The starting design was a nanobody set against the helices of a globin domain-containing protein from Planctomycetia. Its structures, and every effect on binding described here, were inferred by computation rather than observed.

Target sequence: MEEPTPKELFLASVGRCVATETFIPDFYKRFFGASDEIKNKFRFTDFEKQNAMLRRSLELCAGATVGEPESMREINQRAMTHDRDHLNIEPRFYDIWLATMIDTAREHDEQWSADVEGAWQRILGHAVKYMIRKY

Starting nanobody: QVQLVESGGGLVQAGGSLRLSCAASGFTISDNSLHWYRQAPGKEREWVAAINSLLGTIHYADSVKGRFTISRDNAKNTVYLQMNSLKPEDTAVYYCNVINFRPREPAREYWGQGTQVTVSA

Structure prediction before any mutation:
């Protein structure tokens, strides 16, 4: 029987996490609590848009890691809009985002393991490295 | 109590070198991300460099690549910014920023008070 790929482990874990109604709210509570400047930059009242954006971002990271053309195109578009000349999403915010996402997923995924943690680190780490390089 | 103390700033001629230190207490620097920022009078704060424990990577702003080197001494719980080939436009207050990550606690950022670097023509 073939072992699951990092993408498969990651997306299965994402599915388990988002199935809980507390995962996304808990992530944003932790993310906004990490920095007053984050709270100011992400000061939106449309929670449905926030949920959809987070879910899409996780799918995007998985697709980009394996070279899916749509995912690669969209991550590049985000890198351009997020750089120092536009939204100015500074590199430290990606580090906070990465650490917070993994910490939140660890607490919401009942099947969390070293292999699942490695998949999250690899998939999200790849995207964060790309975004920081394009800053 | 988390504390960050920058040191090593001063006055130097263009082309010279300085080494900044960011000494940490209240947490272990090897488990965290640390960023160097700088701010010149009347200008917005600018990101300079990062060392990320989760990613195992080091990043530099384009304006300092090849001239600045970030490094870490875990025994001293200190991160350094070696600044070579300094230019007058490097003149600024330099701040360290750390993201204190612990698996059982939410991540939080902390800032030092800054150290002045002045590069004369």
């Amino acid at each position: 029987m073939e072992e699951p790929t990092p993408k498969e482990l990651f997306l299965a874990s994402v599915g388990r996490c988002v199935a809980t109604e507390t995962f996304i709210p808990d992530f944003y509570k932790r993310f906004f609590g990490a920095s007053d400047e984050i709270k100011n930059k992400f000061r939106f009242t449309d929670f449905e848009k926030q949920n959809a954006m987070l879910r899409r971002s996780l799918e995007l990271c998985a697709g980009a890691t394996v070279g899916e053309p749509e995912s690669m195109r969209e991550i590049n578009q985000r890198a351009m809009t997020h750089d120092r000349d536009h939204l100015n999403i500074e590199p430290r915010f990606y580090d906070i985002w990465l650490a917070t996402m993994i910490d939140t997923a660890r607490e919401h995924d009942e099947q969390w393991s070293a292999d699942v943690e490695g998949a999250w680190q690899r998939i999200l780490g790849h995207a964060v490295k790309y975004m920081i390089r394009k800053y | 109590q988390v504390q960050l103390v920058e040191s090593g700033g001063g006055l130097v001629q263009a082309g010279g070198s300085l080494r900044l230190s960011c000494a940490a207490s209240g947490f272990t620097i090897s488990d965290n991300s640390l960023h160097w920022y700088r701010q010149a009078p009347g200008k917005e704060r600018e990101w300079v460099a990062a060392i990320n424990s989760l990613l195992g990577t080091i990043h530099y702003a384009d304006s300092v690549k090849g001239r600045f080197t970030i490094s870490r001494d875990n025994a001293k719980n200190t991160v350094y910014l070696q600044m070579n080939s300094l230019k007058p436009e490097d003149t600024a207050v330099y701040y360290c920023n750390v993201i204190n990550f612990r698996p059982r606690e939410p991540a939080r950022e902390y800032w030092g008070q800054g150290t002045q670097v002045t590069v004369s023509a």

Residues are numbered sequentially along each chain, without an antibody numbering scheme.

The nanobody used all three CDRs and part of its framework. Its S33, H35 and N52 hydrogen bonded to the target's D95, while Y37, W111 and E109 gathered around the target's R92. Framework W47 lay against the target's P91 and Y135. From CDR2, L55 reached the target's L98, G125 and K129, and from CDR3, I99 and F101 rested on the target's I96 and A99, respectively.

Each variant was made from the best design so far, called the template, and compared with it.

## Variant 1: I99R

With I99R in CDR3, the nanobody was far less likely to bind, by the model. The isoleucine had rested against the target's I96, one hydrocarbon side chain on another. Arginine brought a long, charged group that is costly to bury, which may have suited this spot poorly. No reliable pose emerged, so its contacts could not be read, and I99 stayed.

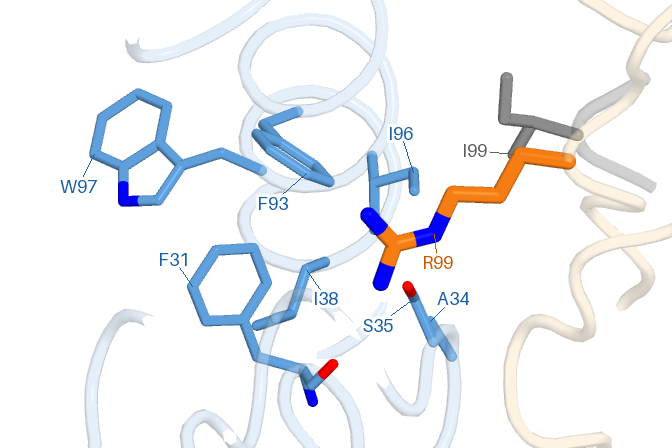
I99R overlaid on the template's pose near target A34, I96 and W97, with the old side chain gray, the new one orange and target residues blue. In every panel, a dashed line is a polar contact in that particular model; the description keeps to bonds found in a majority of the models.

## Variant 2: E109Y

E109Y, also in CDR3, scored far below the template. The glutamate had formed a salt bridge with the target's R92 and a hydrogen bond to its S35, while its backbone paired with that of the target's A34. Tyrosine removed the negative charge and added a bulky ring, and the variant could not be placed with confidence. The lost salt bridge was a plausible cause, though crowding could also have contributed. E109 was retained.

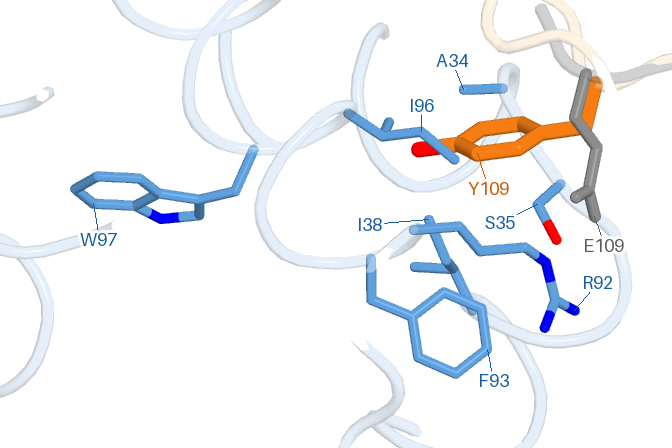
E109Y overlaid on the template's pose, with target A34, S35 and R92.

## Variant 3: F101I

The CDR3 change F101I scored above the template. Both phenylalanine and isoleucine lay against the target's A99, so a smaller, branched side chain preserved the nonpolar contact. The only new feature put the nanobody's R104 near the target's R106, a meeting of like charges that would hardly be expected to help. The contacts therefore did not explain the gain. F101I was carried forward.

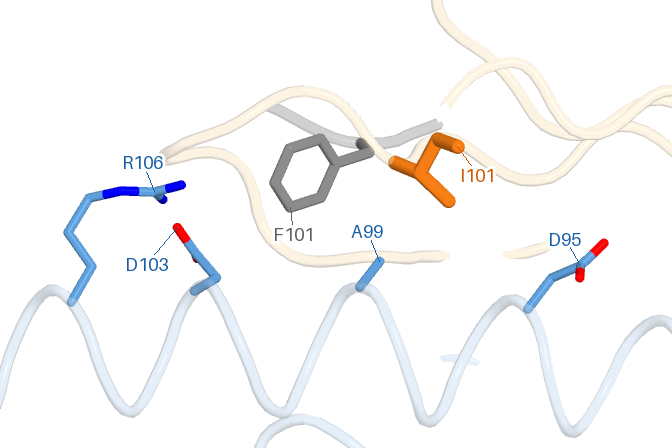
F101I beside target D95, A99, D103 and R106.

## Variant 4: N52D

N52D in CDR2 scored about level with the template. Asparagine had touched and hydrogen bonded to the target's D95, whereas aspartate set one negative charge beside another.

Elsewhere, the nanobody's W47, L54 and H59 gained contacts with the target's I132, Q121 and K129, respectively. Its L55 left the target's L98, its Y37 stopped pressing on the target's E90, and its R104 moved away from the target's R106. These shifts may have offset the local repulsion. The template kept N52.

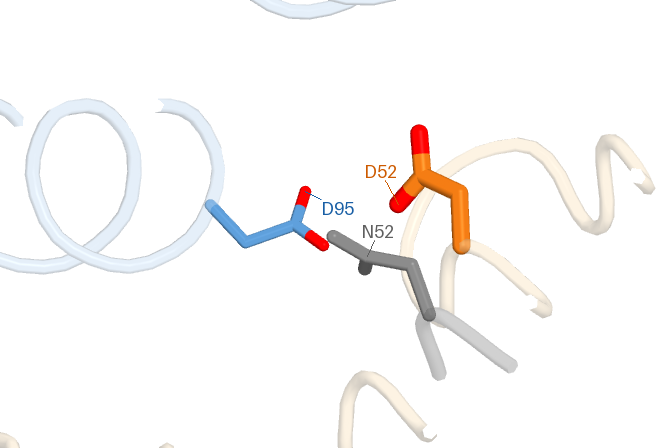
N52D next to target D95.

## Variant 5: S33T

The model made S33T, in CDR1, much less likely to bind. Serine had sat against the target's D95 and hydrogen bonded to it. Threonine could offer the same hydroxyl, yet the variant had no dependable pose. Its extra methyl group may have crowded the site or turned the hydroxyl away. The change was dropped.

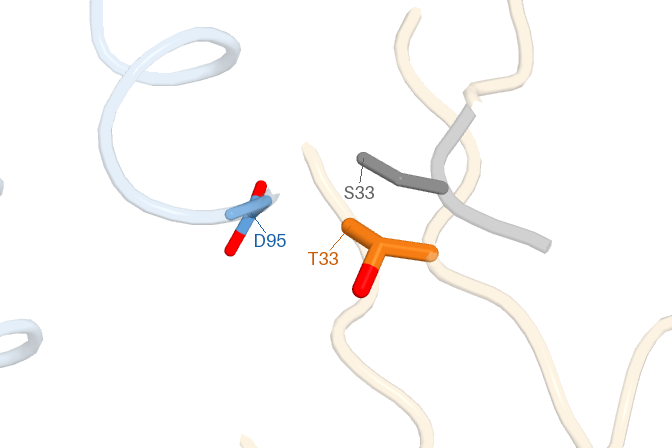
S33T next to target D95.

## Variant 6: A107Y

A107Y in CDR3 scored well below the template, by a large margin. Alanine had only grazed the target's G33, A34, I96 and T100, and with tyrosine the model found no convincing arrangement of the complex. Light contact need not mean much spare room, and the ring was probably too large for the space. A107 remained.

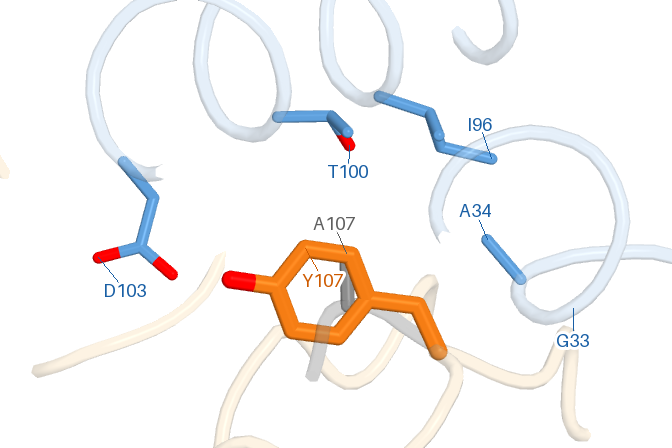
A107Y overlaid on the template's pose, among target G33, A34, I96 and T100.

## Variant 7: N52V

N52V left the nanobody far less likely to bind, by the model. Valine's short, nonpolar side chain could not reproduce the asparagine's hydrogen bond to the target's D95. However, N52D had also lost that bond at little cost, so this alone was an insufficient explanation. With no trustworthy pose to inspect, the cause stayed open, and the variant was set aside.

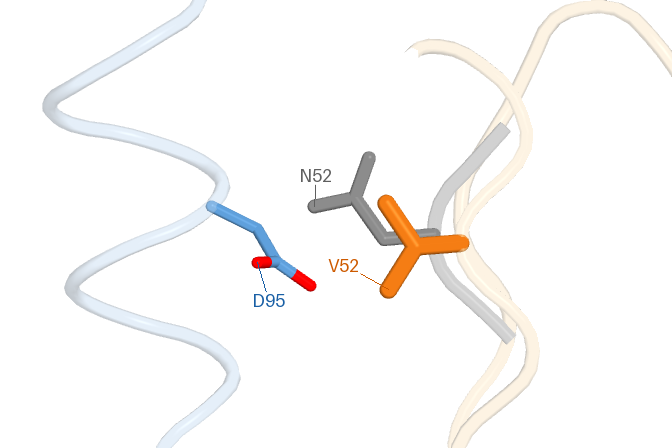
N52V overlaid on the template's pose beside target D95.

## Variant 8: S33F, L54F and L55S

Together, S33F, L54F and L55S scored far below the template. The nanobody's S33 had bonded to the target's D95, its L54 had covered the target's L98 and A99, and its L55 had met the target's L98, G125 and K129. The variant introduced two large rings and traded a leucine for a small polar residue, and its placement was uncertain. S33T made position 33 a suspect, but the blame could not be assigned to one change. None was kept.

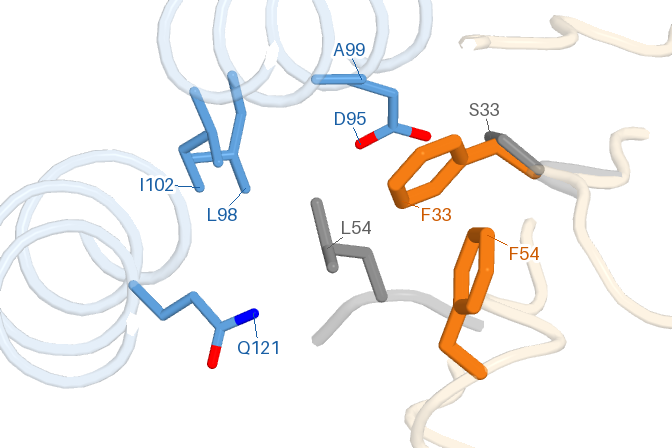
S33F and L54F overlaid on the template's pose, near target D95, L98 and A99.

## Variant 9: N52L

By the model, N52L was much less likely to bind than the template. Leucine still touched the target's D95 but could not hydrogen bond to it. The nanobody's S33 also lost its close fit against D95, as did its Y37 against the target's E90. These losses were modest for so large a drop and did not clearly account for it. The template was unchanged.

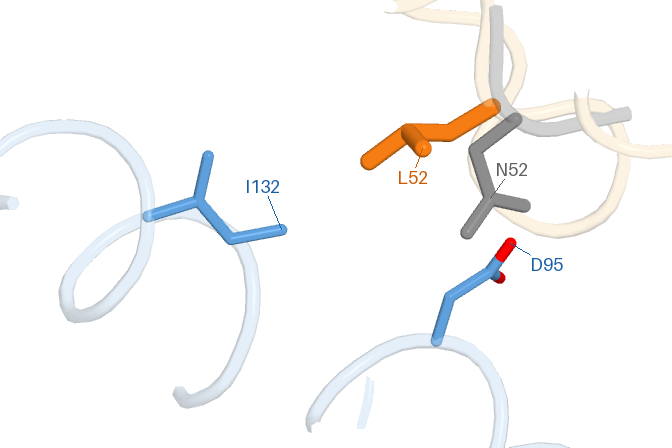
N52L with target D95 and I132.

## Variant 10: N52I

N52I scored above the template. Isoleucine lay against the target's D95 without the asparagine's hydrogen bond. The nanobody's S33 fitted less closely against D95, its T57 left the target's K129, and its R104 no longer approached the target's R106.

Relief of that repulsion might have helped, but it also occurred with N52D, and the contacts did not explain why isoleucine differed so much from leucine and valine. Exact shape may have mattered, since isoleucine branches near the backbone like valine but reaches farther. N52I joined F101I in the template.

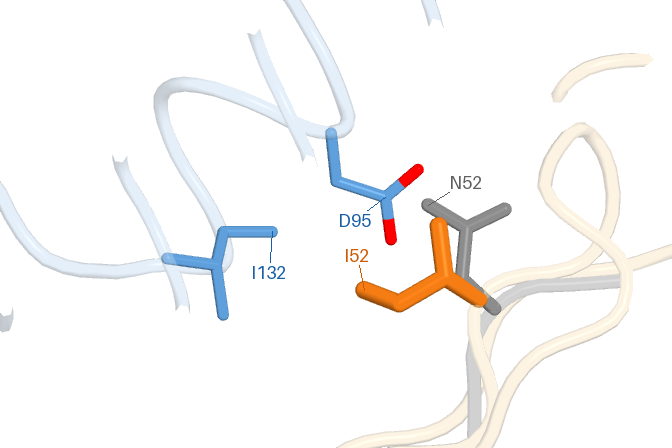
N52I with target D95 and I132.

## Variant 11: P103R

With P103R in CDR3, the nanobody was about as likely to bind as before, by the model. Proline had only brushed the target's D103 and R106. Arginine could in principle have paired with that aspartate, but it made no lasting contact with the target, suggesting a peripheral position. The nanobody's E109 gained a contact with the target's I96, without evident benefit. P103 stayed.

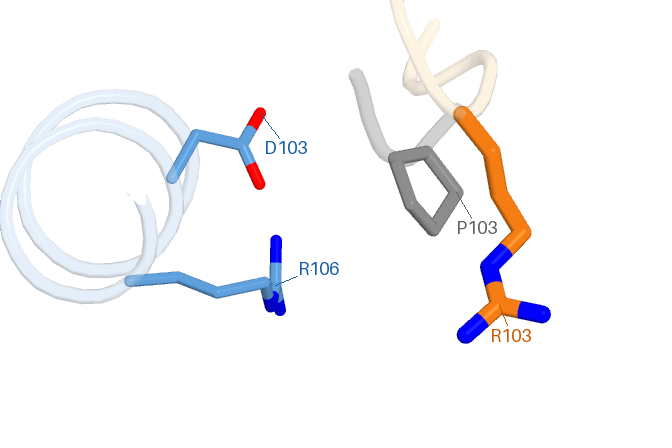
P103R near target D103 and R106.

## Variant 12: I99Y, R104Y and E109D

The CDR3 combination of I99Y, R104Y and E109D scored below the template. I99 had touched the target's R92, D95 and I96. Tyrosine kept I96, reached the target's A34 and hydrogen bonded to its T100. At position 104, a backbone hydrogen bond to the target's D103 disappeared. The shorter D109 preserved the salt bridge and hydrogen bonds of E109 but fitted less snugly against the target's S35.

The nanobody's I101 also left the target's A99, and its R108 lost a hydrogen bond to the backbone of the target's G33. These small losses may have added up, and the combination was discarded.

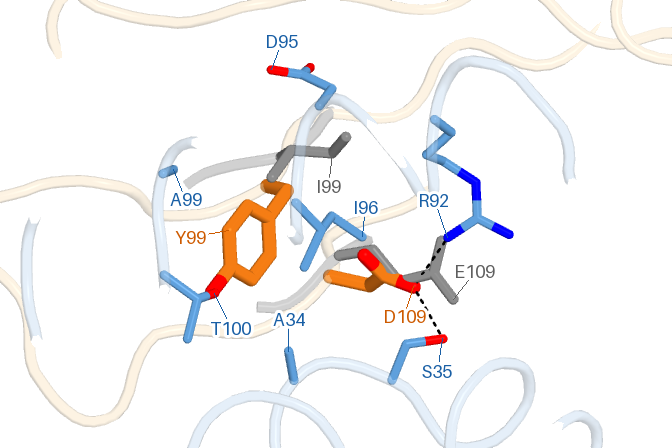
I99Y and E109D with target A34, S35, R92, I96 and T100.

## Variant 13: I99Y

On its own, I99Y scored roughly even with the template. The ring gave up isoleucine's contacts with the target's R92 and D95, lay against its A34, I96 and A99, and hydrogen bonded to its T100. The nanobody's R108 again lost its bond to the target's G33. Gains and losses apparently balanced, so the previous drop probably involved R104Y or E109D, alone or in combination with the tyrosine. I99 was retained.

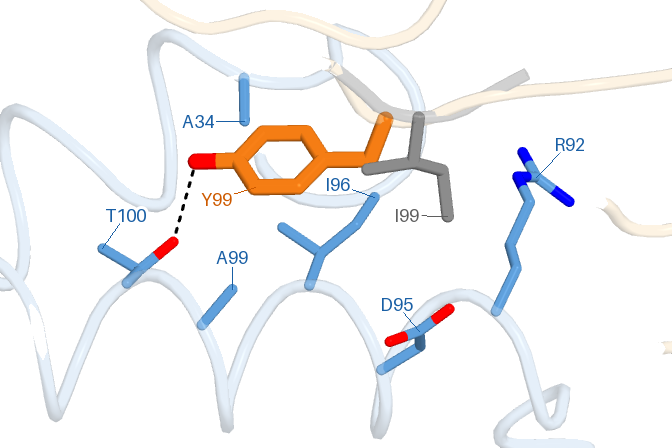
I99Y among target A34, I96, A99 and T100.

## Variant 14: I29V, S33G and A107V

I29V, S33G and A107V together made the nanobody more likely to bind, by the model. Position 29 had no stable target contact before or after. Glycine at 33 gave up the serine's hydrogen bond to the target's D95, but the nanobody's S53 now bonded to D95 through both backbone and side chain. Removing the serine side chain may have let CDR2 settle differently, and I52 now reached the target's I132.

Where A107 had only skimmed the target's A34 and T100, valine rested on its A99. Meanwhile, the nanobody's I101 left A99 and its L54 left the target's L98. No single change could be credited, and all three entered the template.

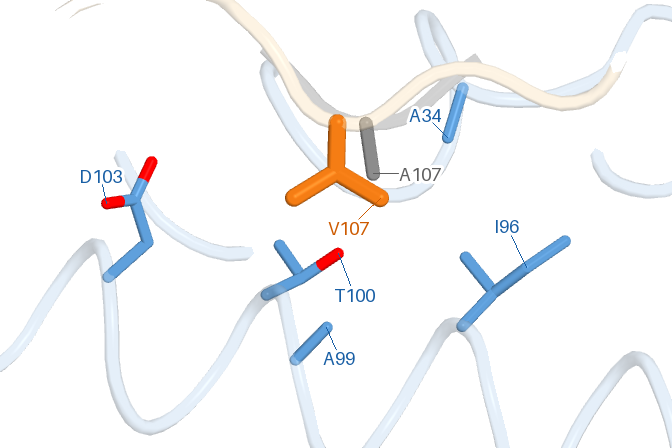
A107V among target A34, I96, A99, T100 and D103.

## Variant 15: V107I

V107I scored much the same as the template. Isoleucine kept the valine's contact with the target's A99 and extended to its D103. The nanobody's I99 and I101 also regained the target's R92 and A99, respectively. The site evidently accepted one more carbon, but the added contacts brought no clear predicted benefit, so V107 stayed.

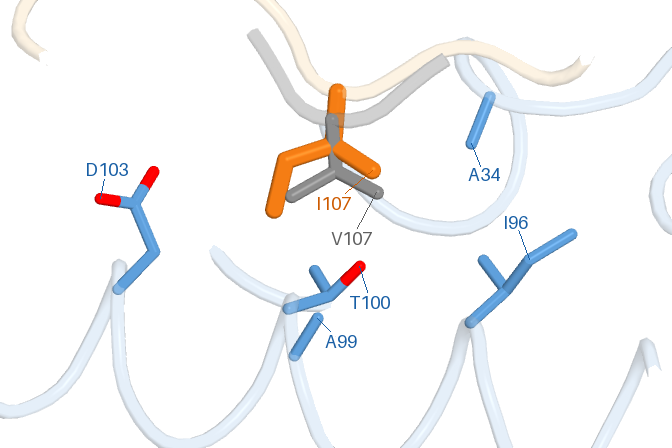
V107I among target A34, I96, A99, T100 and D103.

## The resulting design

The best design was variant 14, carrying I29V, S33G, N52I, F101I and A107V. It scored far above the starting nanobody, and its interface was predicted with confidence.

Final sequence: QVQLVESGGGLVQAGGSLRLSCAASGFTVSDNGLHWYRQAPGKEREWVAAIISLLGTIHYADSVKGRFTISRDNAKNTVYLQMNSLKPEDTAVYYCNVINIRPREPVREYWGQGTQVTVSA

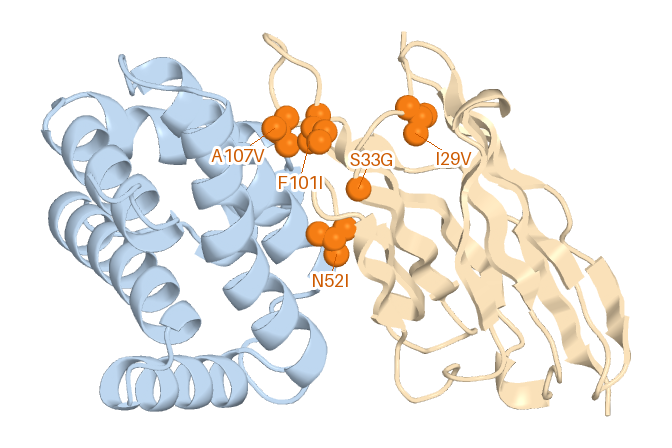
The final complex, with the target pale blue, the nanobody pale orange and side chains that differ from the start as orange spheres.

## What the target wants

The predictions favored polar partners for two charged target residues. The target's D95 took hydrogen bonds from the nanobody's H35 and S53. The target's R92 was held by the nanobody's Y37 and W111 and by an acidic side chain at 109, where glutamate also supported contacts with the target's A34 and S35. Framework R45 added a salt bridge to the target's E37.

Around these, the predictions favored nonpolar side chains of particular sizes. On the nanobody, that meant isoleucine at 99 against the target's I96, with tyrosine tolerated, isoleucine over phenylalanine at 101, and valine or isoleucine at 107 against the target's A99. Position 52 did best with isoleucine, against the target's D95 and I132. The nanobody's W47 and L55 covered the target's P91 and L98, though neither was varied alone. Position 33 did best when small, as serine or, alongside other changes, glycine.

The predictions argued against arginine at the nanobody's position 99, tyrosine at 107 or 109, anything larger than serine at 33, and valine or leucine at 52, despite their resemblance to isoleucine.